The target is a Clp R domain-containing protein from Actinomadura, possibly just one domain of it.

Target sequence: MENSDPGPIHTPRYLRTITAADDLARRMGHPHAGAEHLFLALLRDKNAIPTQILSTKIDLDDLDAEIVALMTSAGYLRSSSDDETDP

Starting nanobody, numbered sequentially along the chain: QVQLQESGGGLVQAGGSLRLSCAASGSISSDRNMGWYRQAPGKQRELVAAITKSGKEIYANSVKGRFTISRDNAANTVYLQMNSLKPEDTAVYYCNVWFLNGDPYDYEYWGQGTQVTVSS

The two are predicted to dock like this:
Amino acid sequence: MENSDPGPIHTPRYLRTITAADDLARRMGHPHAGAEHLFLALLRDKNAIPTQILSTKIDLDDLDAEIVALMTSAGYLRSSSDDETDP
Amino acid sequence: QVQLQESGGGLVQAGGSLRLSCAASGSISSDRNMGWYRQAPGKQRELVAAITKSGKEIYANSVKGRFTISRDNAANTVYLQMNSLKPEDTAVYYCNVWFLNGDPYDYEYWGQGTQVTVSS
């Protein structure tokens, strides 16, 4: 049995972002939550530092819609399912 | 509070055309994004087309070149022109409005859906 290092303390925003990504996956009907769900959850949090910085460089509504279009496509759903068979 | 009502669905032969409309009522910010999703029996809901507040149009690859989204801001209405329809386009089509305002409880609204059936 291995002892684990507890690592750094997670902030409430960190934990909320993880939860929001899982909720997003459920609402989209996805059996997994991946990096794209996490990124989208973060993008929709206007008070997060990365989101505030990104909003000065790109239109966030455009980016959100582009990511959602890919995440709901037939190719995404099949590819994501196949990828989970390889850990 | 926003209410969305879709119309224009129906039965059409393959190769035909339909135009969907979605009228929005209630308090709507000019900073809104609008779009269309569809869900076929036994499948997950997918984004078909969106028009963002900046006017950028985004399409699913499966409908590019066949479907066109447009918006009438004065009427608070979004349209989906559907040409060259195929049986695989058969689905319930839902109108969606969303905002990136940072409020997790009140940033999107959905219509009740309109059926589109494409026969071969």

All structures and outcomes here are computed rather than measured, so every effect on binding is a prediction.

The first step pairs the nanobody swaps p.Asn101Asp and p.Asp103Gly, both in CDR3, and is predicted to be deleterious. The backbone of Asn101 hydrogen-bonds to target Lys46, whereas Asp101 only grazes it. Position 103 contributes little either way. Since the lost bond involves backbone, a change in loop shape may be responsible.

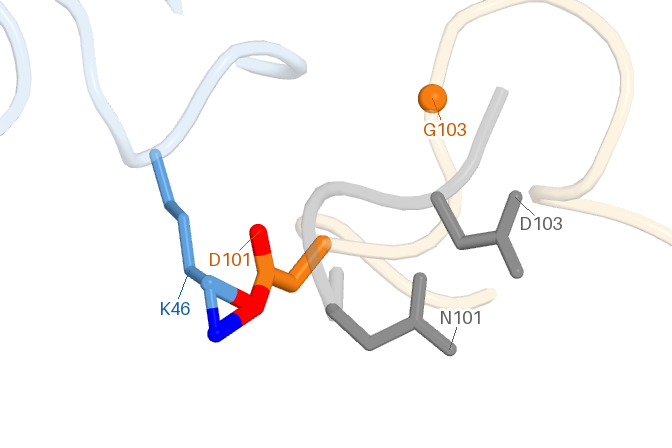
The swaps p.Asn101Asp and p.Asp103Gly near target Lys46, with old side chains gray, new ones orange and target residues blue. Only one of the repeated predictions is pictured each time, with dashes for its possible hydrogen bonds; only those that persist from model to model count as bonds in the text.

Next, p.Lys53Ser in CDR2 and p.Leu100Phe in CDR3 give a far poorer predicted binder. In the parent sequence, the best design so far, Lys53 forms a salt bridge with target Asp61, and Leu100 rests against target Leu60, Asp61 and Asp64. The variant cannot be placed reliably. Serine has neither lysine's charge nor its reach, which may matter here.

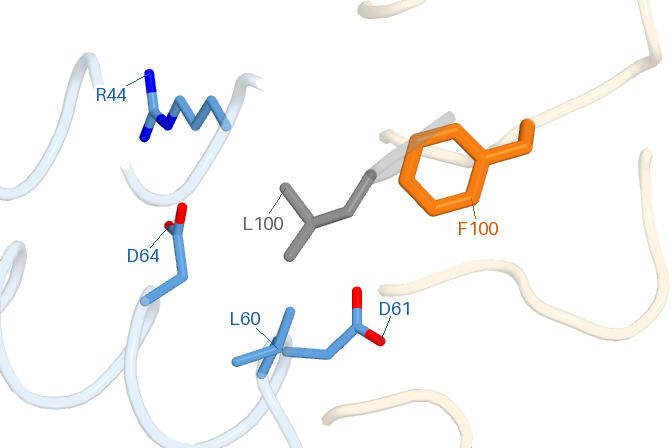
The swap p.Leu100Phe, overlaid on the parent pose, with target Arg44, Leu60, Asp61 and Asp64.

The CDR2 pair p.Thr52Asn and p.Ser54Tyr is far inferior by the score. Both original hydroxyls hydrogen-bond to target Asp62, and Thr52 also lies against Asp61. No dependable binding mode emerges for the variant, perhaps because larger side chains cannot reproduce these close-range bonds.

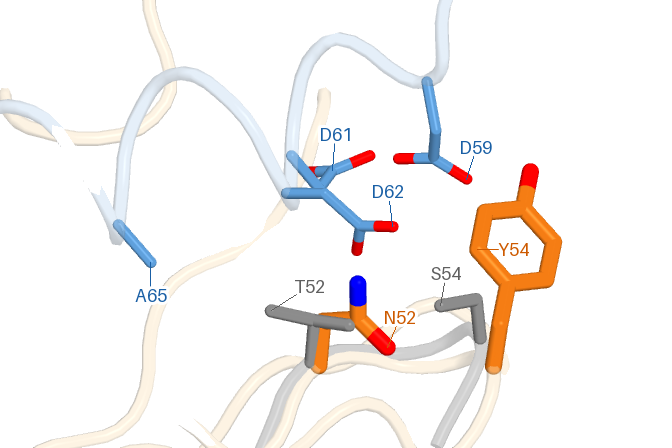
The swaps p.Thr52Asn and p.Ser54Tyr, overlaid on the parent pose, with target Asp59, Asp61, Asp62 and Ala65.

Combining p.Asn101Asp with p.Gly102Pro in CDR3 yields a poorer predicted binder. The backbone bond to target Lys46 again disappears, and both new residues merely brush the stretch around target Asp45. Binder Leu100 gains contact with target Arg44, evidently too little to compensate. Proline restricts a backbone that glycine leaves flexible, possibly reshaping the loop.

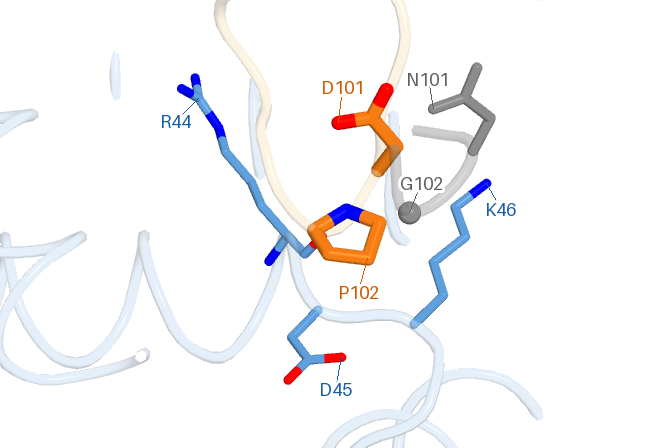
The swaps p.Asn101Asp and p.Gly102Pro with target Arg44, Asp45 and Lys46.

With p.Gly102Ser and p.Tyr107Gln in CDR3, the design is inferior by the score. Position 102 loses its faint contact with target Arg44 and Lys46, while 107 stays marginal. Elsewhere, binder Lys56 settles against target Glu66 and binder Leu100 leaves target Asp64. These small changes offer no clear explanation.

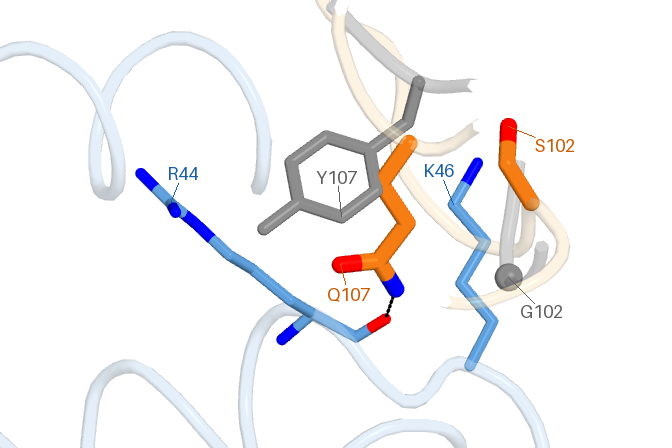
The swaps p.Gly102Ser and p.Tyr107Gln with target Arg44 and Lys46.

Introducing p.Lys56His and p.Ile58Asp into CDR2 is predicted to be strongly deleterious. Lys56 forms a salt bridge with target Glu66, and Ile58 covers Ala65 and Glu66 on the same helix. The variant's placement is uncertain. Trading a positive charge for mostly neutral histidine while adding a carboxylate probably suits this acidic surface badly.

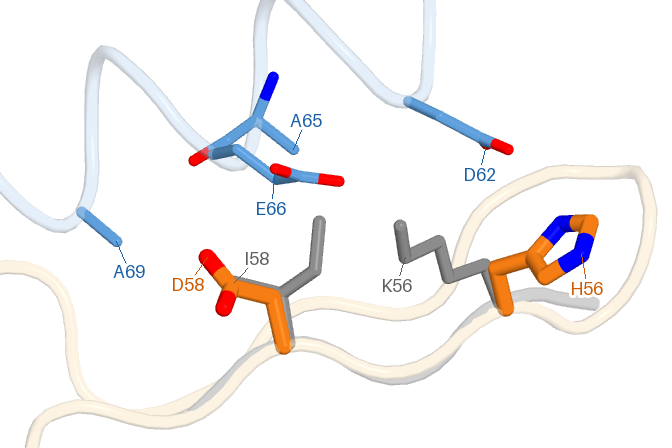
The swaps p.Lys56His and p.Ile58Asp, overlaid on the parent pose, with target Asp62, Ala65, Glu66 and Ala69.

The CDR3 swaps p.Leu100Phe and p.Gly102Asp make a poorer predicted binder. Phe100 retains leucine's contacts with target Leu60, Asp61 and Asp64, and Asp102 adds a salt bridge to target Lys46. The contacts do not account for the decline, and they show that an extra salt bridge need not improve a design.

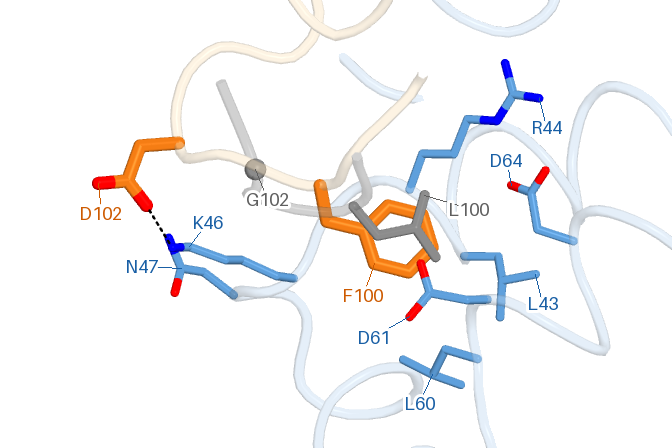
The swaps p.Leu100Phe and p.Gly102Asp with target Lys46, Leu60, Asp61, Asp64 and neighbors.

Pairing p.Ile58Val in CDR2 with p.Asp106Leu in CDR3 is predicted to be beneficial. Valine keeps isoleucine's contacts with target Ala65 and Glu66. Asp106 has no lasting partner, but Leu106 lies against target Arg44, whose long side chain offers some nonpolar surface. Binder Pro104 also gains target Ala20 and Asp45, although binder Leu100 loses Asp64. Broader CDR3 contact may explain the gain, but neither swap is tested alone. Both enter the parent sequence.

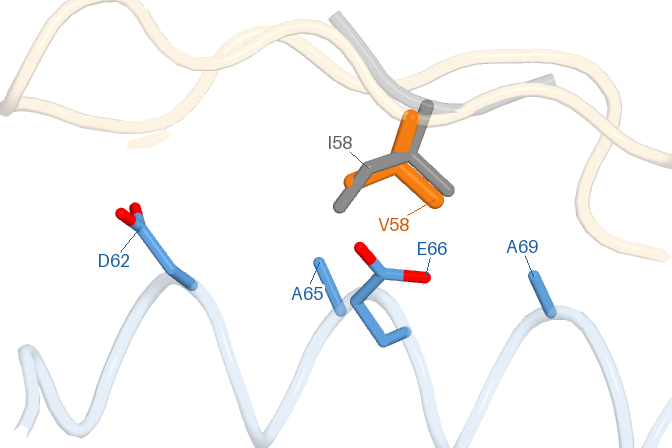
The swap p.Ile58Val with target Asp62, Ala65, Glu66 and Ala69.

The following step, p.Trp98Phe with p.Tyr105Asp in CDR3, is far inferior by the score. Trp98 only skims target Asp64 and Ala65, while Tyr105 lies against target Ala20 and hydrogen-bonds to Asp23. The variant finds no trustworthy pose. Aspartate at 105 would remove the ring and bring like charges together, a plausible cause.

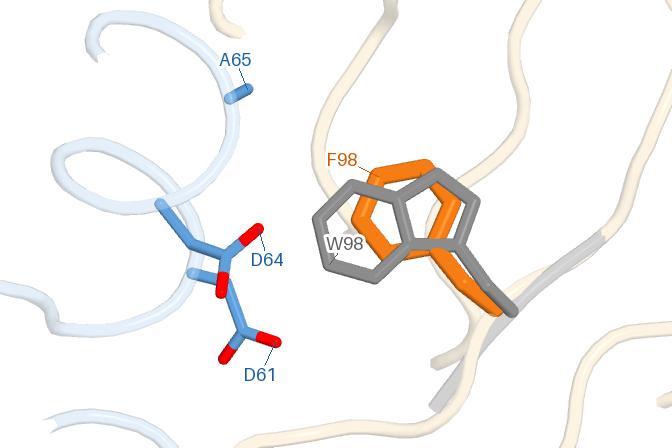
The swap p.Trp98Phe, overlaid on the parent pose, with target Asp61, Asp64 and Ala65.

Together, p.Val58Leu in CDR2 and p.Gly102Pro in CDR3 produce a much poorer predicted binder. Leu58 still meets target Ala65 and Glu66, but Pro102 loses glycine's light contacts with target residues 44 to 47. The nanobody shifts, and its framework residues Glu46 and Leu47 let go of target Thr72. Either leucine's different shape or proline's rigidity could drive the movement.

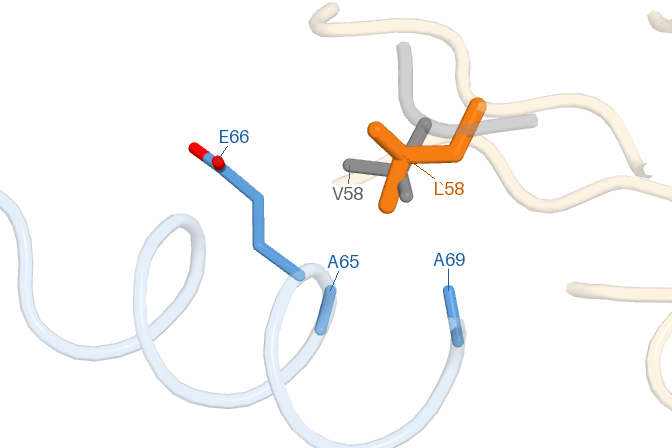
The swap p.Val58Leu with target Ala65, Glu66 and Ala69.

For p.Lys56Ser in CDR2 plus p.Pro104Gly in CDR3, the predicted effect is strongly deleterious. Lys56 supplies the salt bridge to target Glu66, and Pro104 nestles against target Ala20 and Asp45. The model cannot position the variant with confidence. Losing the charge, loosening the loop, or both may be responsible.

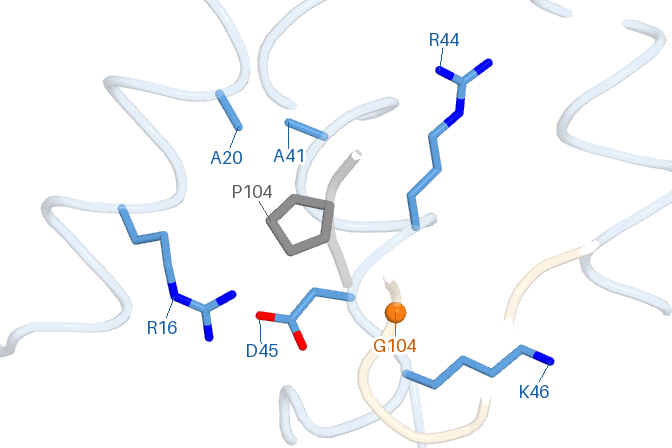
The swap p.Pro104Gly, overlaid on the parent pose, with target Arg16, Ala20, Asp45 and neighbors.

The CDR3 pair p.Phe99Ile and p.Leu100Arg is superior by the score. Neither residue at 99 engages the target consistently. Leu100 touches target Arg44, Leu60 and Asp61; Arg100 keeps the latter two, adds Asp64, hydrogen-bonds to the backbone of target Leu43, and uses its own backbone to bond with target Lys46. Binder Glu108 also gains a salt bridge to target Arg27. Arginine's long stem and hydrogen-bonding tip seem well matched to this acid-lined site, though Ile99 could contribute indirectly. Both swaps join the parent sequence.

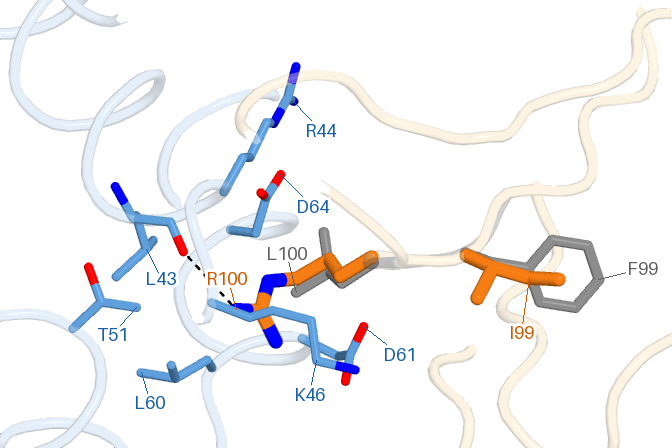
The swaps p.Leu100Arg and p.Phe99Ile with target Leu43, Lys46, Leu60, Asp61, Asp64 and neighbors.

Making p.Ser54Arg in CDR2 alongside p.Arg100Lys in CDR3 gives a far poorer predicted binder. Arg54 trades serine's hydrogen bond to target Asp62 for a salt bridge to Asp59. Lys100 pairs with target Asp61 and Asp64 but lacks arginine's bonds to Leu43 and Lys46. The pose moves, separating binder Asn33, in CDR1, from target Asp61. Positive charge alone appears insufficient at 100.

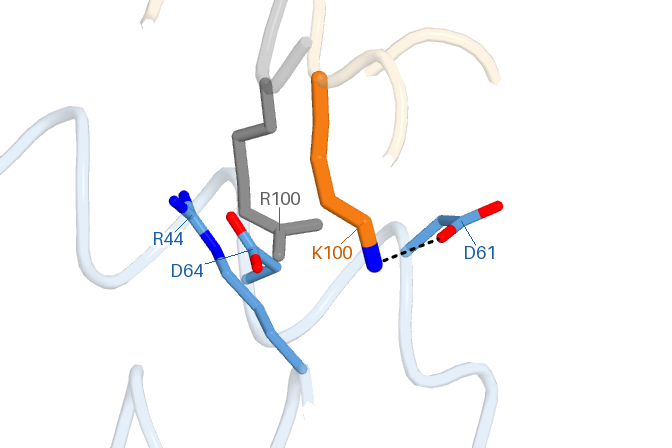
The swap p.Arg100Lys, with the parent overlaid on the new pose, beside target Arg44, Asp61 and Asp64.

When p.Ser54Arg is instead combined with p.Lys56Tyr, also in CDR2, the step is predicted to be neutral. Arg54 forms salt bridges with target Asp59 and Asp62, while Tyr56 replaces lysine's salt bridge to target Glu66 with a hydrogen bond. Gains and losses may cancel, and the parent sequence stays. That Arg54 is tolerated here points toward Lys100 as the previous step's problem, without proving it.

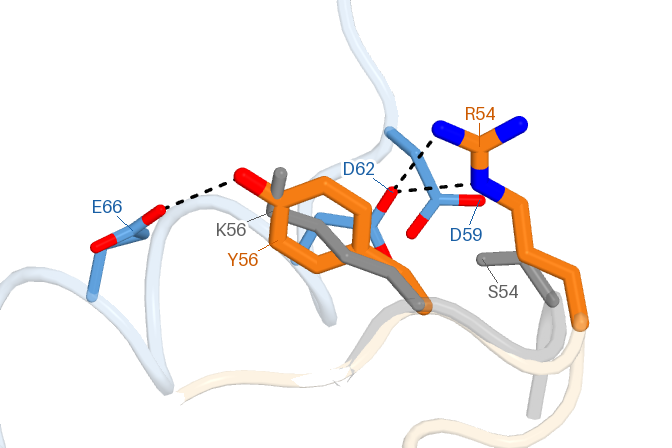
The swaps p.Lys56Tyr and p.Ser54Arg with target Asp59, Asp62 and Glu66.

A step with p.Thr52His in CDR2 and p.Asp103Asn in CDR3 proves far inferior by the score. Thr52 bonds to target Asp62, and Asp103 now bonds to target Asn47 while sitting near the like-charged Asp45. Asparagine might relieve that repulsion, yet the variant has no reliable placement. As with Asn52 earlier, a larger residue may fit poorly at 52.

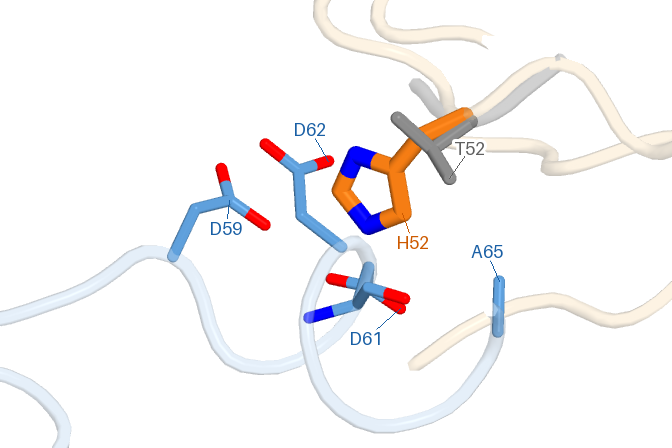
The swap p.Thr52His, overlaid on the parent pose, with target Asp59, Asp61, Asp62 and Ala65.

In CDR3, p.Arg100Phe with p.Gly102Gln is predicted to be strongly deleterious. The ring touches target Leu43, Arg44, Leu60, Asp61 and Asp64, but arginine's hydrogen bonds are gone, and Gln102 remains as peripheral as glycine. Binder Pro104 loses target Ala20, and binder Tyr105 loses its bond to target Asp23. Nonpolar contact seems a poor substitute for the polar links.

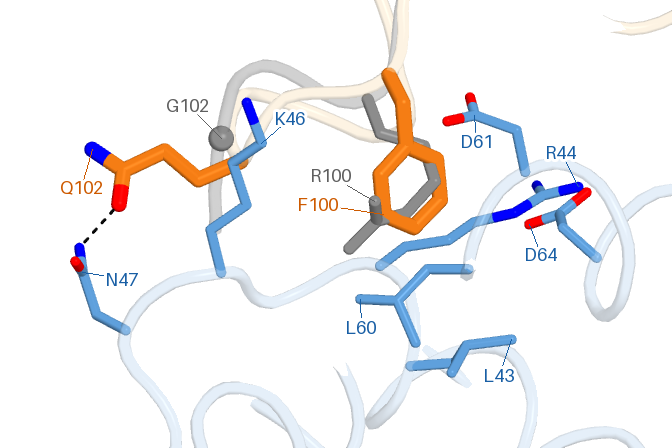
The swaps p.Arg100Phe and p.Gly102Gln with target Leu43, Lys46, Leu60, Asp61, Asp64 and neighbors.

The reversion p.Val58Ile in CDR2, joined by p.Gly102Lys in CDR3, yields a much poorer predicted binder. Ile58 keeps target Glu66 but exchanges Ala65 for Ala69, and Lys102 loses glycine's slight contacts. The pose shifts, breaking the backbone bond from binder Arg100 to target Lys46. Because the starting design accommodates isoleucine, lysine near the positive target Arg44 and Lys46 is the likelier cause.

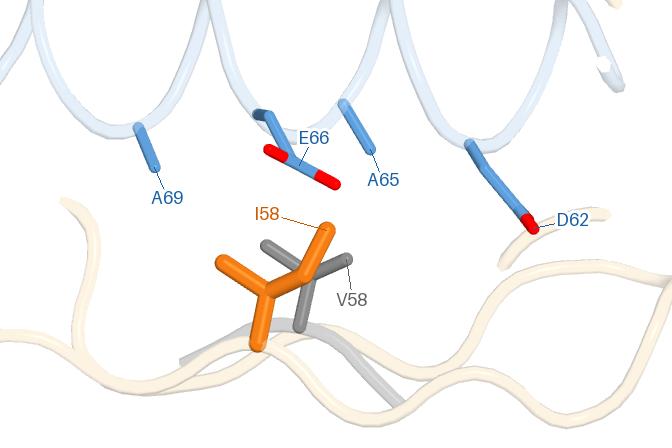
The swap p.Val58Ile with target Asp62, Ala65, Glu66 and Ala69.

Applying p.Ser54Asn in CDR2 and p.Glu108Lys in CDR3 leaves the design far inferior by the score. Asn54 keeps a hydrogen bond to target Asp62 and adds one to Asp59, but Lys108 forfeits the salt bridge to target Arg27. The nanobody moves, and its Asn33 loses target Asp61. The charge reversal is a reasonable suspect.

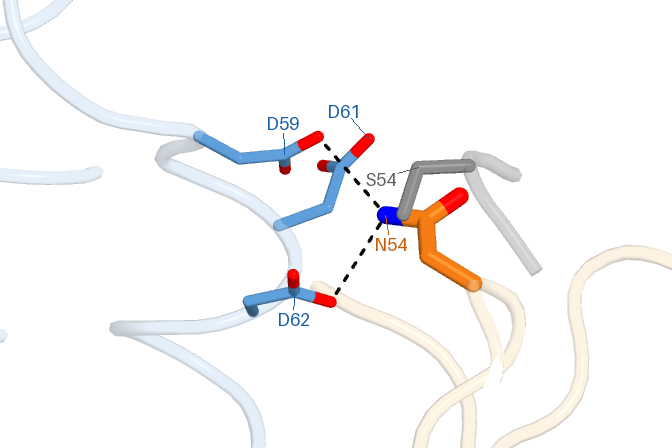
The swap p.Ser54Asn with target Asp59, Asp61 and Asp62.

The swaps p.Asn33Ile in CDR1 and p.Thr52Ile in CDR2 are predicted to be strongly deleterious. The original side chains hydrogen-bond to target Asp61 and Asp62, respectively, and the variant yields no credible pose. Isoleucine cannot make these bonds and would probably leave both carboxylates covered but unsatisfied.

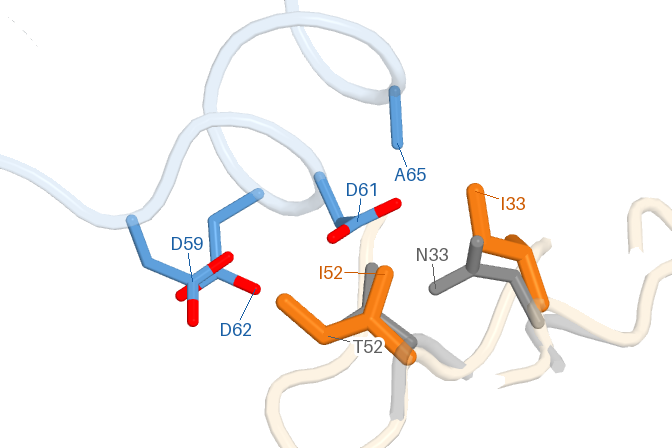
The swaps p.Thr52Ile and p.Asn33Ile, overlaid on the parent pose, with target Asp59, Asp61, Asp62 and Ala65.

The best design overall carries p.Ile58Val, p.Phe99Ile, p.Leu100Arg and p.Asp106Leu. It is a far better predicted binder than the start, with a moderately confident modeled interface.

Final sequence: QVQLQESGGGLVQAGGSLRLSCAASGSISSDRNMGWYRQAPGKQRELVAAITKSGKEVYANSVKGRFTISRDNAANTVYLQMNSLKPEDTAVYYCNVWIRNGDPYLYEYWGQGTQVTVSS

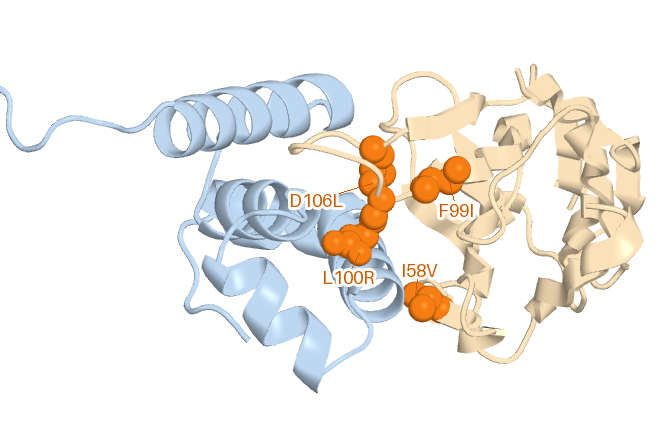
The whole final complex, with the target pale blue, the binder pale orange and side chains that differ from the start as orange spheres.

The predictions favor a binder that meets the target's acidic helix with hydrogen-bond donors and positive charge: Asn33 and Lys53 for target Asp61, Thr52 and Ser54 for target Asp62, and Lys56 for target Glu66. Arg54 with Tyr56 is a comparable alternative. Further along that helix, compact binder Val58 covers target Ala65, and the untested framework residues Tyr37, Glu46 and Leu47 meet target Val68, Ala69 and Thr72.

In CDR3, the favored residues are Arg100, linking that helix to target Leu43 and Lys46, Pro104 and Tyr105 against target Ala20, nonpolar Leu106 against target Arg44, and acidic Glu108 opposite target Arg27. The predictions discourage larger residues at binder position 52, acids at 58, 101 or 105, lysine or phenylalanine at 100, lysine at 108, and replacing Gly102. Since every step changes two residues, these single-position preferences remain inferences.